User: The target is the C-terminal domain of the chromosomal replication initiator DnaA from Flavilitoribacter nigricans: MKSKSISKWIFSAGGFKPCAAGTFQKNRSMKDKQVIEELRGIEKQIADLRFRLSDNKQRYLGRLAEIICEVFNITEEQLTGPERNPEYTDARFAFSFFARKHFTWKEIGEALGDRDHSTAKYQHTRYLELHGTDLVFTQKADQVQAKITEYEYE

The starting nanobody, numbered sequentially, is: QVQLQESGGGLVQAGGSLRLSCAASGRTLSINIMAWFRQTPGKEREFVAAIERLEGYTLYADSVKGRLTISRGNAKNTVSLQMNVLKPDDTAVYYCAAKKSALSEDYDYWGQGTQVTVSS

In silico complex, binder last:
């Protein structure tokens, strides 16, 4: 997001003429304390919007992990853990593939127990190699796809 | 489905520091926000600080801004609350909380709490 440019009229002080504004100037609408509290209110609104902005991605991540664990019959601890049992690695392949829709390789690796981005990319490639060639993996992958589709149309 | 465990509480003199930690276990990939609350006897729980998972955005209560810092911990699924320049008014039970959606007003999971006592 680009920052807003500085107003050009800030430097047009050549038109600055003191006048009797003190007698006709608007009463101060706020005390310094009121201005500080308004700024804090705005800061809280901004923080709330930032938290909400990522909410759809986070809910997708959580739902995807839940679906993967259900379909592959593993726990999330097993999904994100270091063990390389075929059922766990197959689940990670599927997780990396379906998470790629909304997440970078780095984000996927971090979600899978702080794996790096190259691991996430490798796992996505493994999904592509297995889907359509390994019968059991394909059946499970298709179940994940169906459940993701249901979630997205709720 | 998610369990939260606080640690790091204790007794400290005014002006001192403590670091609280909260470890989450279970279905942690569904957690969007982790937060700290505190409660003194006879009062309702008070928000202290929150951190969002993906971008790490933080929010603080006005009463603690500049003195307390929420951050991700070194361990996976852990958040910390660094507490500096502690005052007797900071004496409370500190609770870790987590929620699945930023759009929900309620936190879904709560820890047991850890006592922080600041002596004058």
């Amino acid at each position: 997001m680009k920052s807003k440019s500085i107003s050009k009229w800030i430097f047009s002080a050549g038109g600055f003429k003191p006048c009797a504004a003190g007698t006709f100037q608007k009463n101060r609408s706020m005390k310094d304390k009121q201005v500080i509290e308004e700024l804090r209110g705005i800061e809280k609104q901004i923080a709330d919007l930032r938290f909400r902005l990522s909410d759809n991605k986070q809910r997708y991540l959580g739902r995807l992990a839940e679906i993967i664990c259900e379909v592959f019959n593993i726990t999330e601890e097993q999904l994100t853990g270091p063990e390389r049992n075929p059922e766990y690695t197959d689940a990670r392949f599927a997780f990396s593939f379906f998470a790629r829709k909304h997440f970078t390789w780095k984000e996927i690796g971090e979600a899978l127990g702080d794996r790096d981005h190259s691991t996430a990319k490798y796992q996505h490639t493994r999904y592509l190699e297995l889907h359509g060639t390994d019968l059991v993996f394909t059946q499970k992958a298709d179940q994940v796809q169906a459940k993701i589709t249901e979630y997205e149309y709720e | 489905q998610v369990q939260l465990q606080e640690s790091g509480g204790g007794l400290v003199q005014a002006g001192g520091s403590l670091r609280l930690s909260c470890a989450a276990s279970g279905r942690t990939l569904s957690i969007n926000i982790m937060a700290w609350f505190r409660q003194t006897p006879g009062k309702e729980r008070e928000f202290v600080a929150a951190i969002e998972r993906l971008e790490g955005y933080t929010l603080y209560a006005d009463s603690v801004k500049g003195r307390l810092t929420i951050s991700r911990g070194n361990a996976k699924n852990t958040v910390s609350l660094q507490m500096n320049v502690l005052k007797p008014d900071d004496t409370a039970v500190y609770y870790c909380a987590a929620k699945k959606s930023a759009l929900s007003e309620d936190y879904d999971y709560w820890g047991q709490g850890t006592q922080v006592t600041v002596s004058s």

Where does it sit?

Model: Mainly along the target helix bearing F51, D55 and Q58, with CDR1 reaching toward the target's A65 and E76. Every structure and binding outcome here is a computer prediction, not a measurement.

User: The first candidate has I33→F in CDR1 and L103→Y in CDR3. I33 rests on target F51, and L103 on target R52 and D55. What happens?

Model: The pair is expected to hurt badly. No reliable pose emerges, so neither ring can be singled out.

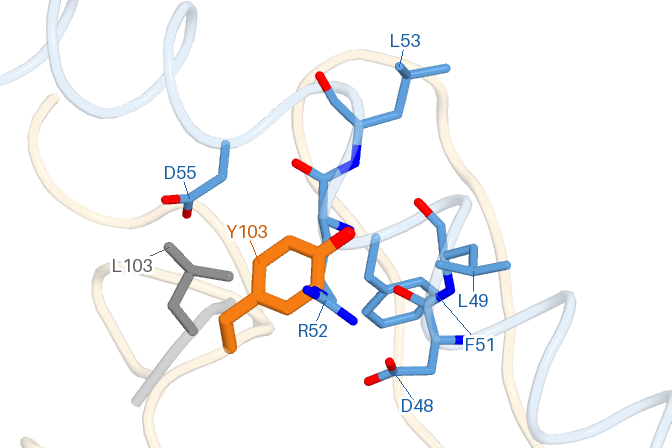
L103→Y overlaid on the earlier pose near target R52 and D55, with old side chains gray, new ones orange and target residues blue. Only one of the repeated predictions is pictured each time, with dashes for its possible hydrogen bonds; the text goes by what most predictions agree on, which may be fewer bonds.

User: What about I33→K with R53→N? R53, in CDR2, lies against target Q58.

Model: The prediction is essentially unchanged, and the starting design stays. K33 keeps the packing on target F51, hydrogen-bonds to its backbone and forms a salt bridge with target D55. Losses may offset this: N53 only grazes Q58, and binder T28 and N32 each lose a hydrogen bond.

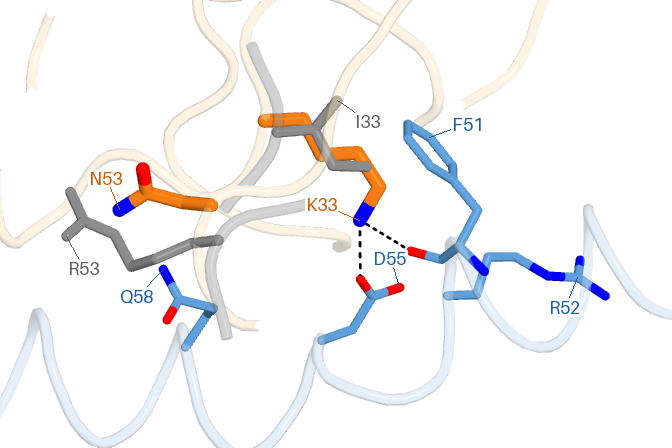
I33→K and R53→N beside target F51, D55 and Q58.

User: And L29→P with E52→S? In CDR1, L29 nestles among target A65, E76, F95 and A111, its backbone bonded to E76. In CDR2, E52 touches target F51 and hydrogen-bonds to target S54.

Model: The calculation strongly disfavors this and finds no dependable pose. Proline lacks a backbone NH and serine has little reach, so either could be responsible.

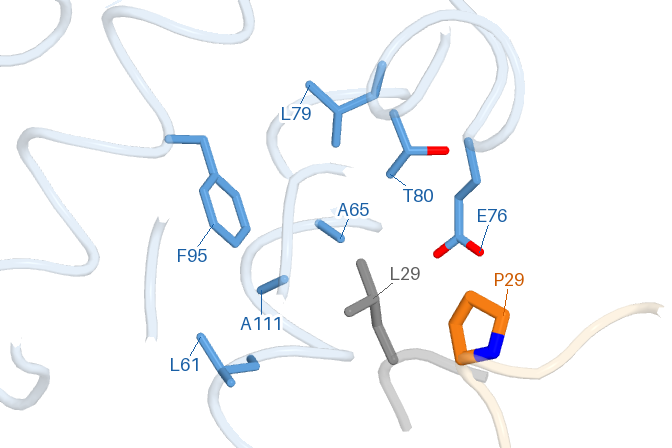
L29→P among target A65, E76, F95 and A111.

User: Try R27→Y in CDR1 and L54→Y in CDR2. R27 skims target E66 and its neighbors; L54 packs against target K57, Q58 and F103.

Model: That is expected to hurt. Y54 adds contacts with target S54 and E107 and a hydrogen bond to Q58, but Y27 finds no lasting partner, and binder T28 loses its bonds to target E76. The cost may lie in CDR1.

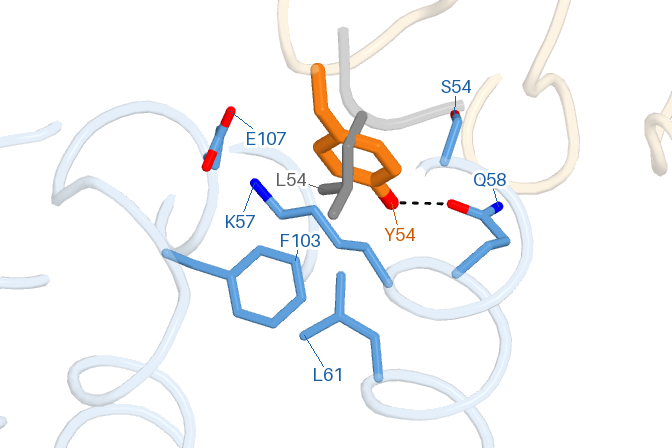
L54→Y near target K57, Q58, F103 and E107.

User: Suppose those two leucines change together, L29→W and L54→S?

Model: Predicted binding suffers greatly, with no trustworthy pose. Tryptophan may overfill one site while serine underfills the other.

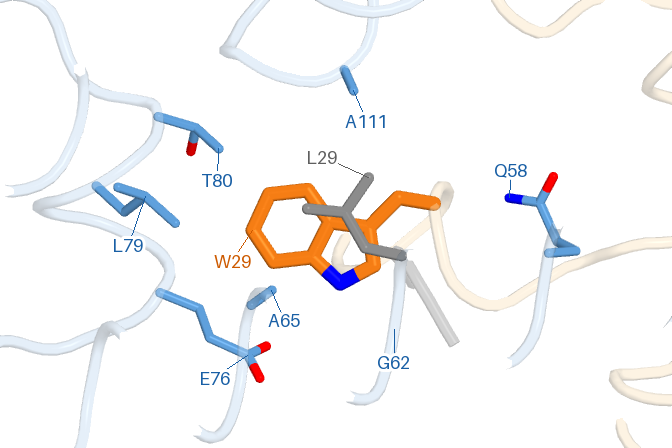
L29→W near target A65, E76 and A111.

User: How about N32→G in CDR1 and Y57→N in CDR2? N32 hydrogen-bonds to target D55 and touches Q58; Y57 lies on target R50 and F51.

Model: This is favored by the calculation and becomes the best design so far. The pose shifts: G32 just brushes Q58, N57 keeps both of tyrosine's partners, and binder L29 gains a backbone bond to Q58, although T28 loses one bond to target E76. Smaller residues may let the loops settle better, but neither substitution is tested alone.

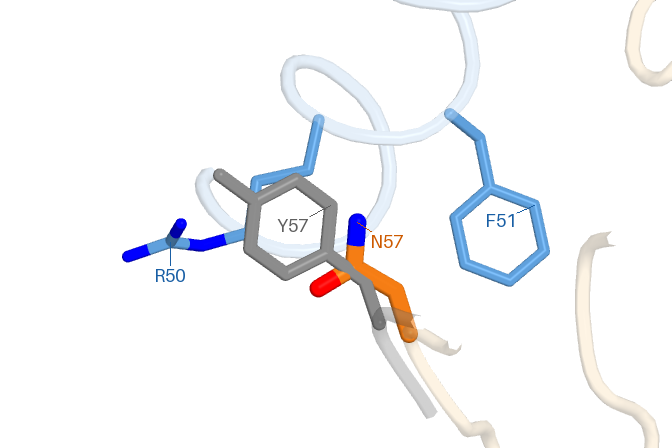
Y57→N beside target R50 and F51.

User: Building on that, S30→L in CDR1 with L103→Y? S30 grazes target Q58 and G62, and L103 now rests on target D55.

Model: These are expected to hurt. L30 reaches target G62 and E66, and Y103 meets target R52, but the pose moves and binder I31 loses its backbone bond to Q58. The added bulk may displace the loops.

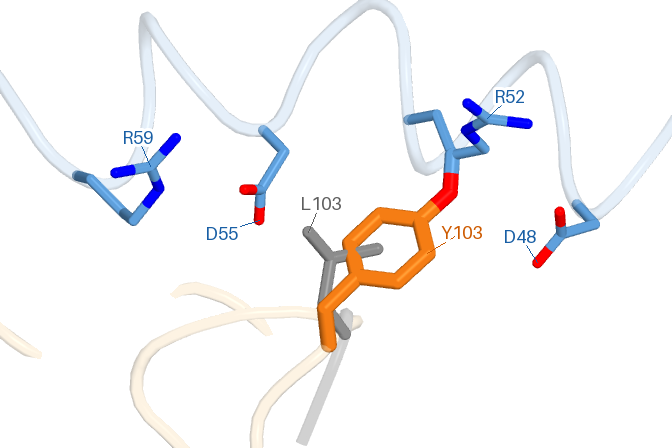
L103→Y near target R52, D55 and R59.

User: What of G26→Y in CDR1 with L54→D? G26 hardly meets target E76, while L54 still lies on target K57, Q58 and F103.

Model: The calculation heavily disfavors them, leaving no credible pose. Aspartate may suit a partly hydrophobic patch near target E107 poorly, though the tyrosine could also matter.

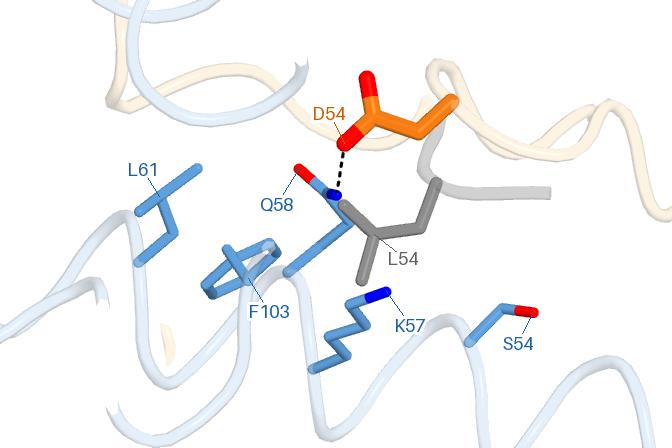
L54→D near target K57, Q58 and F103.

User: And G26→S with S30→M, at those two lightly touching positions?

Model: They are disfavored in the prediction. S26 contacts target E77, M30 contacts target G62 and E66, and the pose shifts. These gains don't explain the decline.

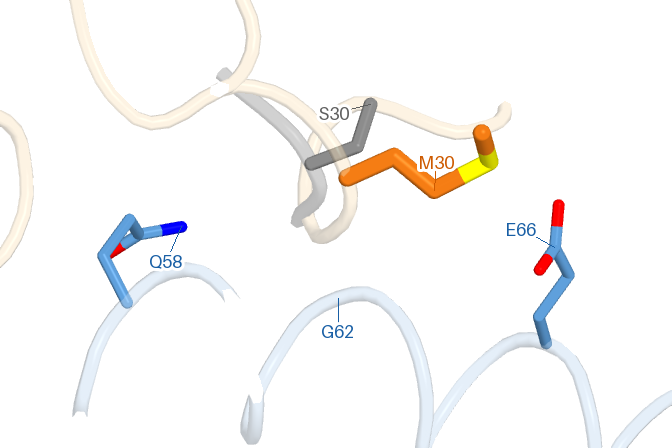
S30→M beside target Q58, G62 and E66.

User: Consider L29→W with I31→H in CDR1. Both original residues bond to target Q58 through their backbones, and L29 still packs by target A65 and A111.

Model: Expect this to hurt severely; no convincing pose appears. Both candidates with W29 end this way, suggesting limited room, though each carries another substitution.

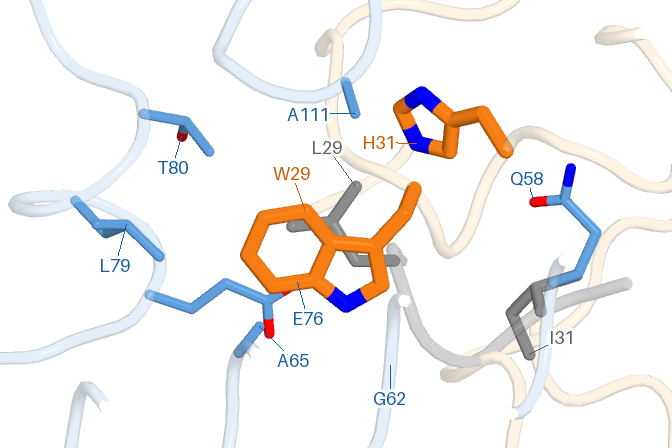
L29→W and I31→H near target Q58, A65 and E76.

User: What if I33, on target F51, and R53, on target Q58, change through I33→D and R53→F?

Model: They are sharply disfavored by the calculation, which cannot place the nanobody reliably. Aspartate might be repelled by target D55, which K33 pairs with, but F53 may contribute too.

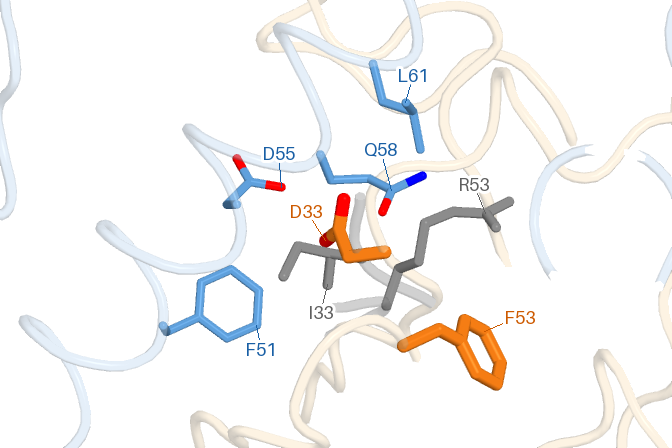
I33→D and R53→F near target F51, D55 and Q58.

User: Take G32→D and L103→Y, replacing a glancing contact with target Q58 and packing on target D55.

Model: A large loss is predicted, with no settled pose. Since Y103 retains a pose alongside L30, suspicion falls on D32, perhaps for bringing negative charge near D55.

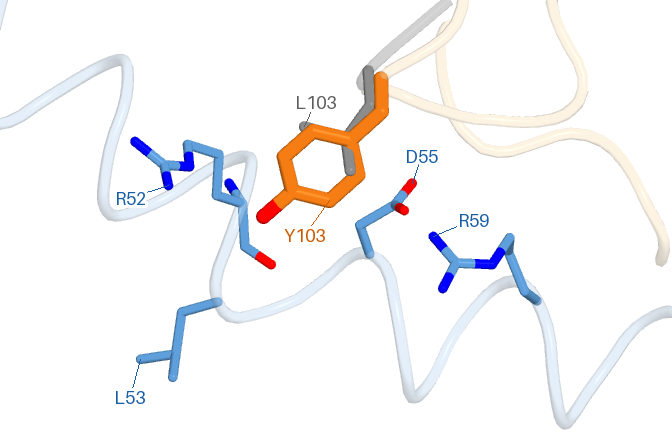
L103→Y overlaid on the earlier pose near target R52, D55 and R59.

User: And G32→A with L103→M at the same positions?

Model: This pair is expected to hurt. A32 packs on target Q58 and M103 on target F51, R52 and D55, but the pose shifts and binder N57 leaves F51. Even a methyl at 32 may alter the seating, though methionine could too.

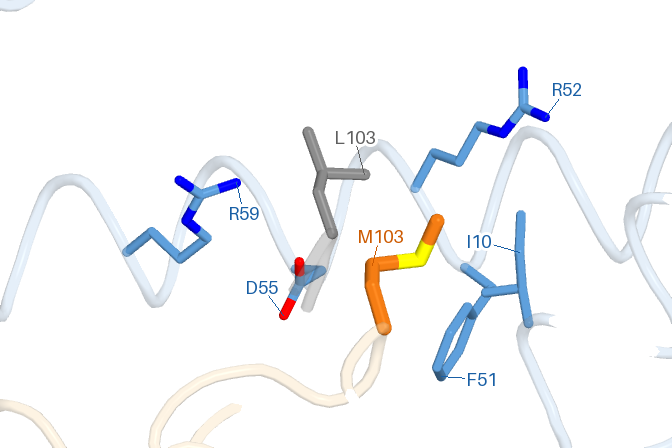
L103→M beside target F51, R52 and D55.

User: How do S30→Y and N57→F fare? S30 lightly touches target Q58 and G62; N57 sits on target R50 and F51.

Model: The calculation disfavors them. Y30 contacts target G62 and R63 and hydrogen-bonds to E66, while F57 keeps the same partners. The contacts offer no explanation, but every candidate enlarging position 30 falls behind.

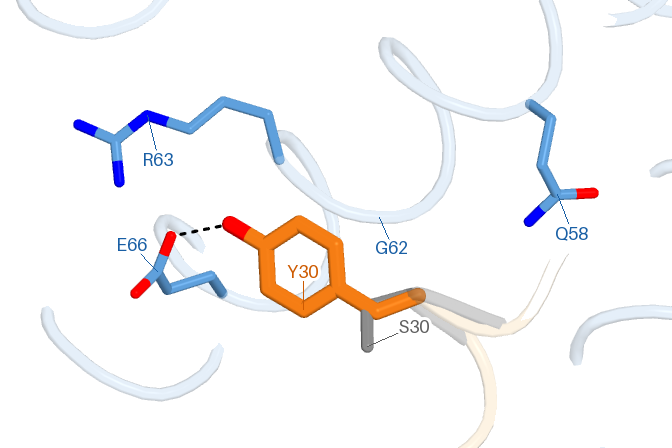
S30→Y near target G62, R63 and E66, with the old binder overlaid on the new pose.

User: What about L54→W and L103→K, replacing leucines on target K57, Q58 and F103, and on target D55?

Model: Together they are expected to help, giving a new best design so far. W54 spans target S54, K57, L61, F103 and E107 and hydrogen-bonds to Q58. Binder L29 picks up target T80 and F95, though I31 loses its backbone bond to Q58. K103 sits near the like-charged target R59, so the broad indole ring is the likelier benefit, but it is not isolated.

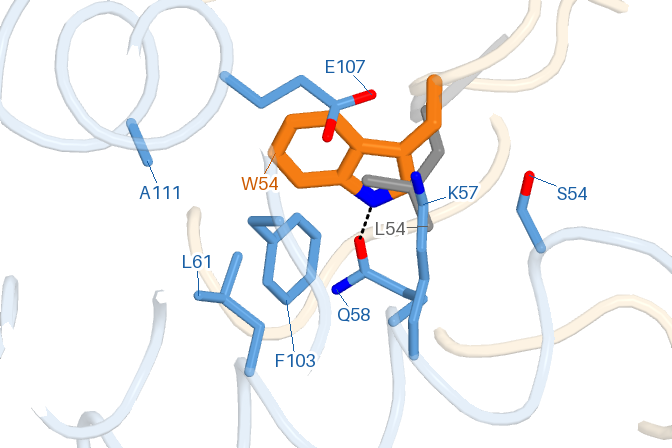
L54→W among target K57, L61, F103 and E107, with the old binder overlaid on the new pose.

User: From there, L29→G and I33→S? L29 lies among target A65, E76, T80, F95 and A111, and I33 on target F51.

Model: That is expected to hurt greatly. The pose moves, G29 merely skims target E110 and A111, and S33 scarcely reaches F51 and D55. Losing two hydrophobic anchors is the probable cause.

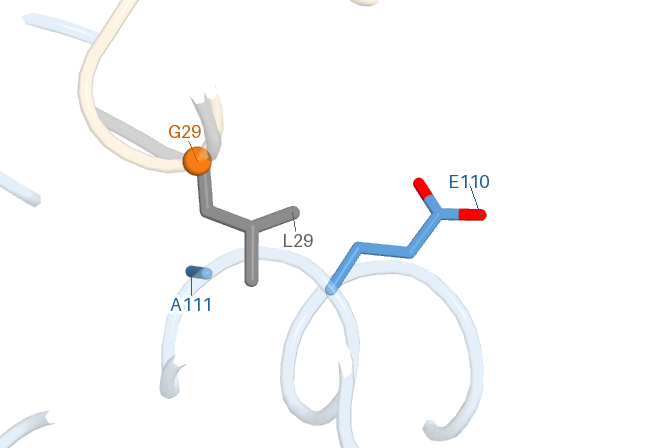
L29→G near target E110 and A111, with the old binder overlaid on the new pose.

User: And I51→T with N57→S in CDR2? I51 grazes target F51; N57 packs on target R50 and F51.

Model: Both together are strongly disfavored by the calculation. T51 has no stable target contact, S57 loses R50, and binder A50 and L29 lose target F51 and F95, respectively. I51 may support the loop's shape, or serine may be too short.

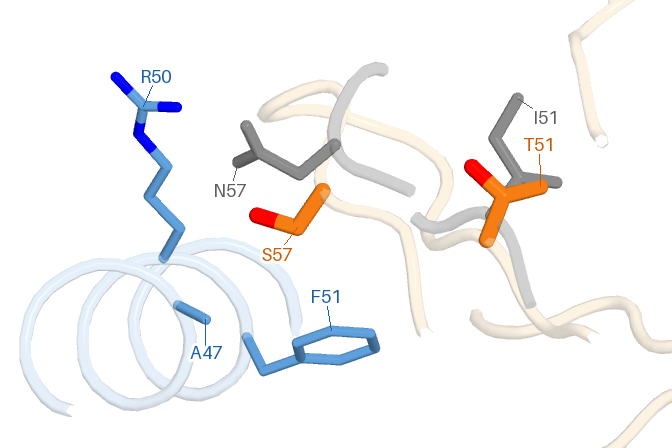
N57→S and I51→T near target A47, R50 and F51.

User: Which design comes out best overall?

Model: The one carrying N32→G, Y57→N, L54→W and L103→K, predicted to bind far better than the start, with a confidently modelled interface: QVQLQESGGGLVQAGGSLRLSCAASGRTLSIGIMAWFRQTPGKEREFVAAIERWEGNTLYADSVKGRLTISRGNAKNTVSLQMNVLKPDDTAVYYCAAKKSAKSEDYDYWGQGTQVTVSS

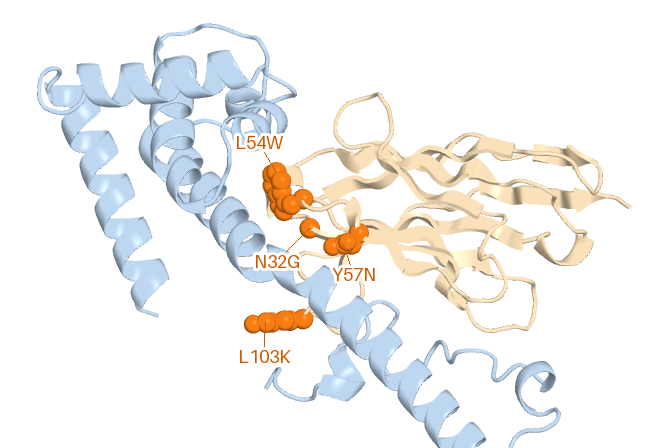
The final complex, target pale blue and binder pale orange, with substituted side chains as orange spheres.

User: So what does this target want?

Model: With the caveat that substitutions come in pairs, the predictions favor three anchors. Binder L29 supplies a medium-sized hydrophobic side chain among target A65, T80, F95 and A111, with backbone bonds to Q58 and E76. Binder W54 lays a broad ring against target K57, L61 and F103. Target F51 is surrounded by binder I33, A50, E52, N57, L59 and A102, where 33 seems to need a substantial aliphatic stretch, and asparagine at 57 features in better designs than serine or an aromatic.

They also favor glycine at binder 32, small residues at 26 and 30, and keeping I51; lysine at 103 appears acceptable. They argue against proline, glycine or tryptophan at 29, aspartate at 32, 33 or 54, tyrosine at 103, and adding bulk simply to gain contacts.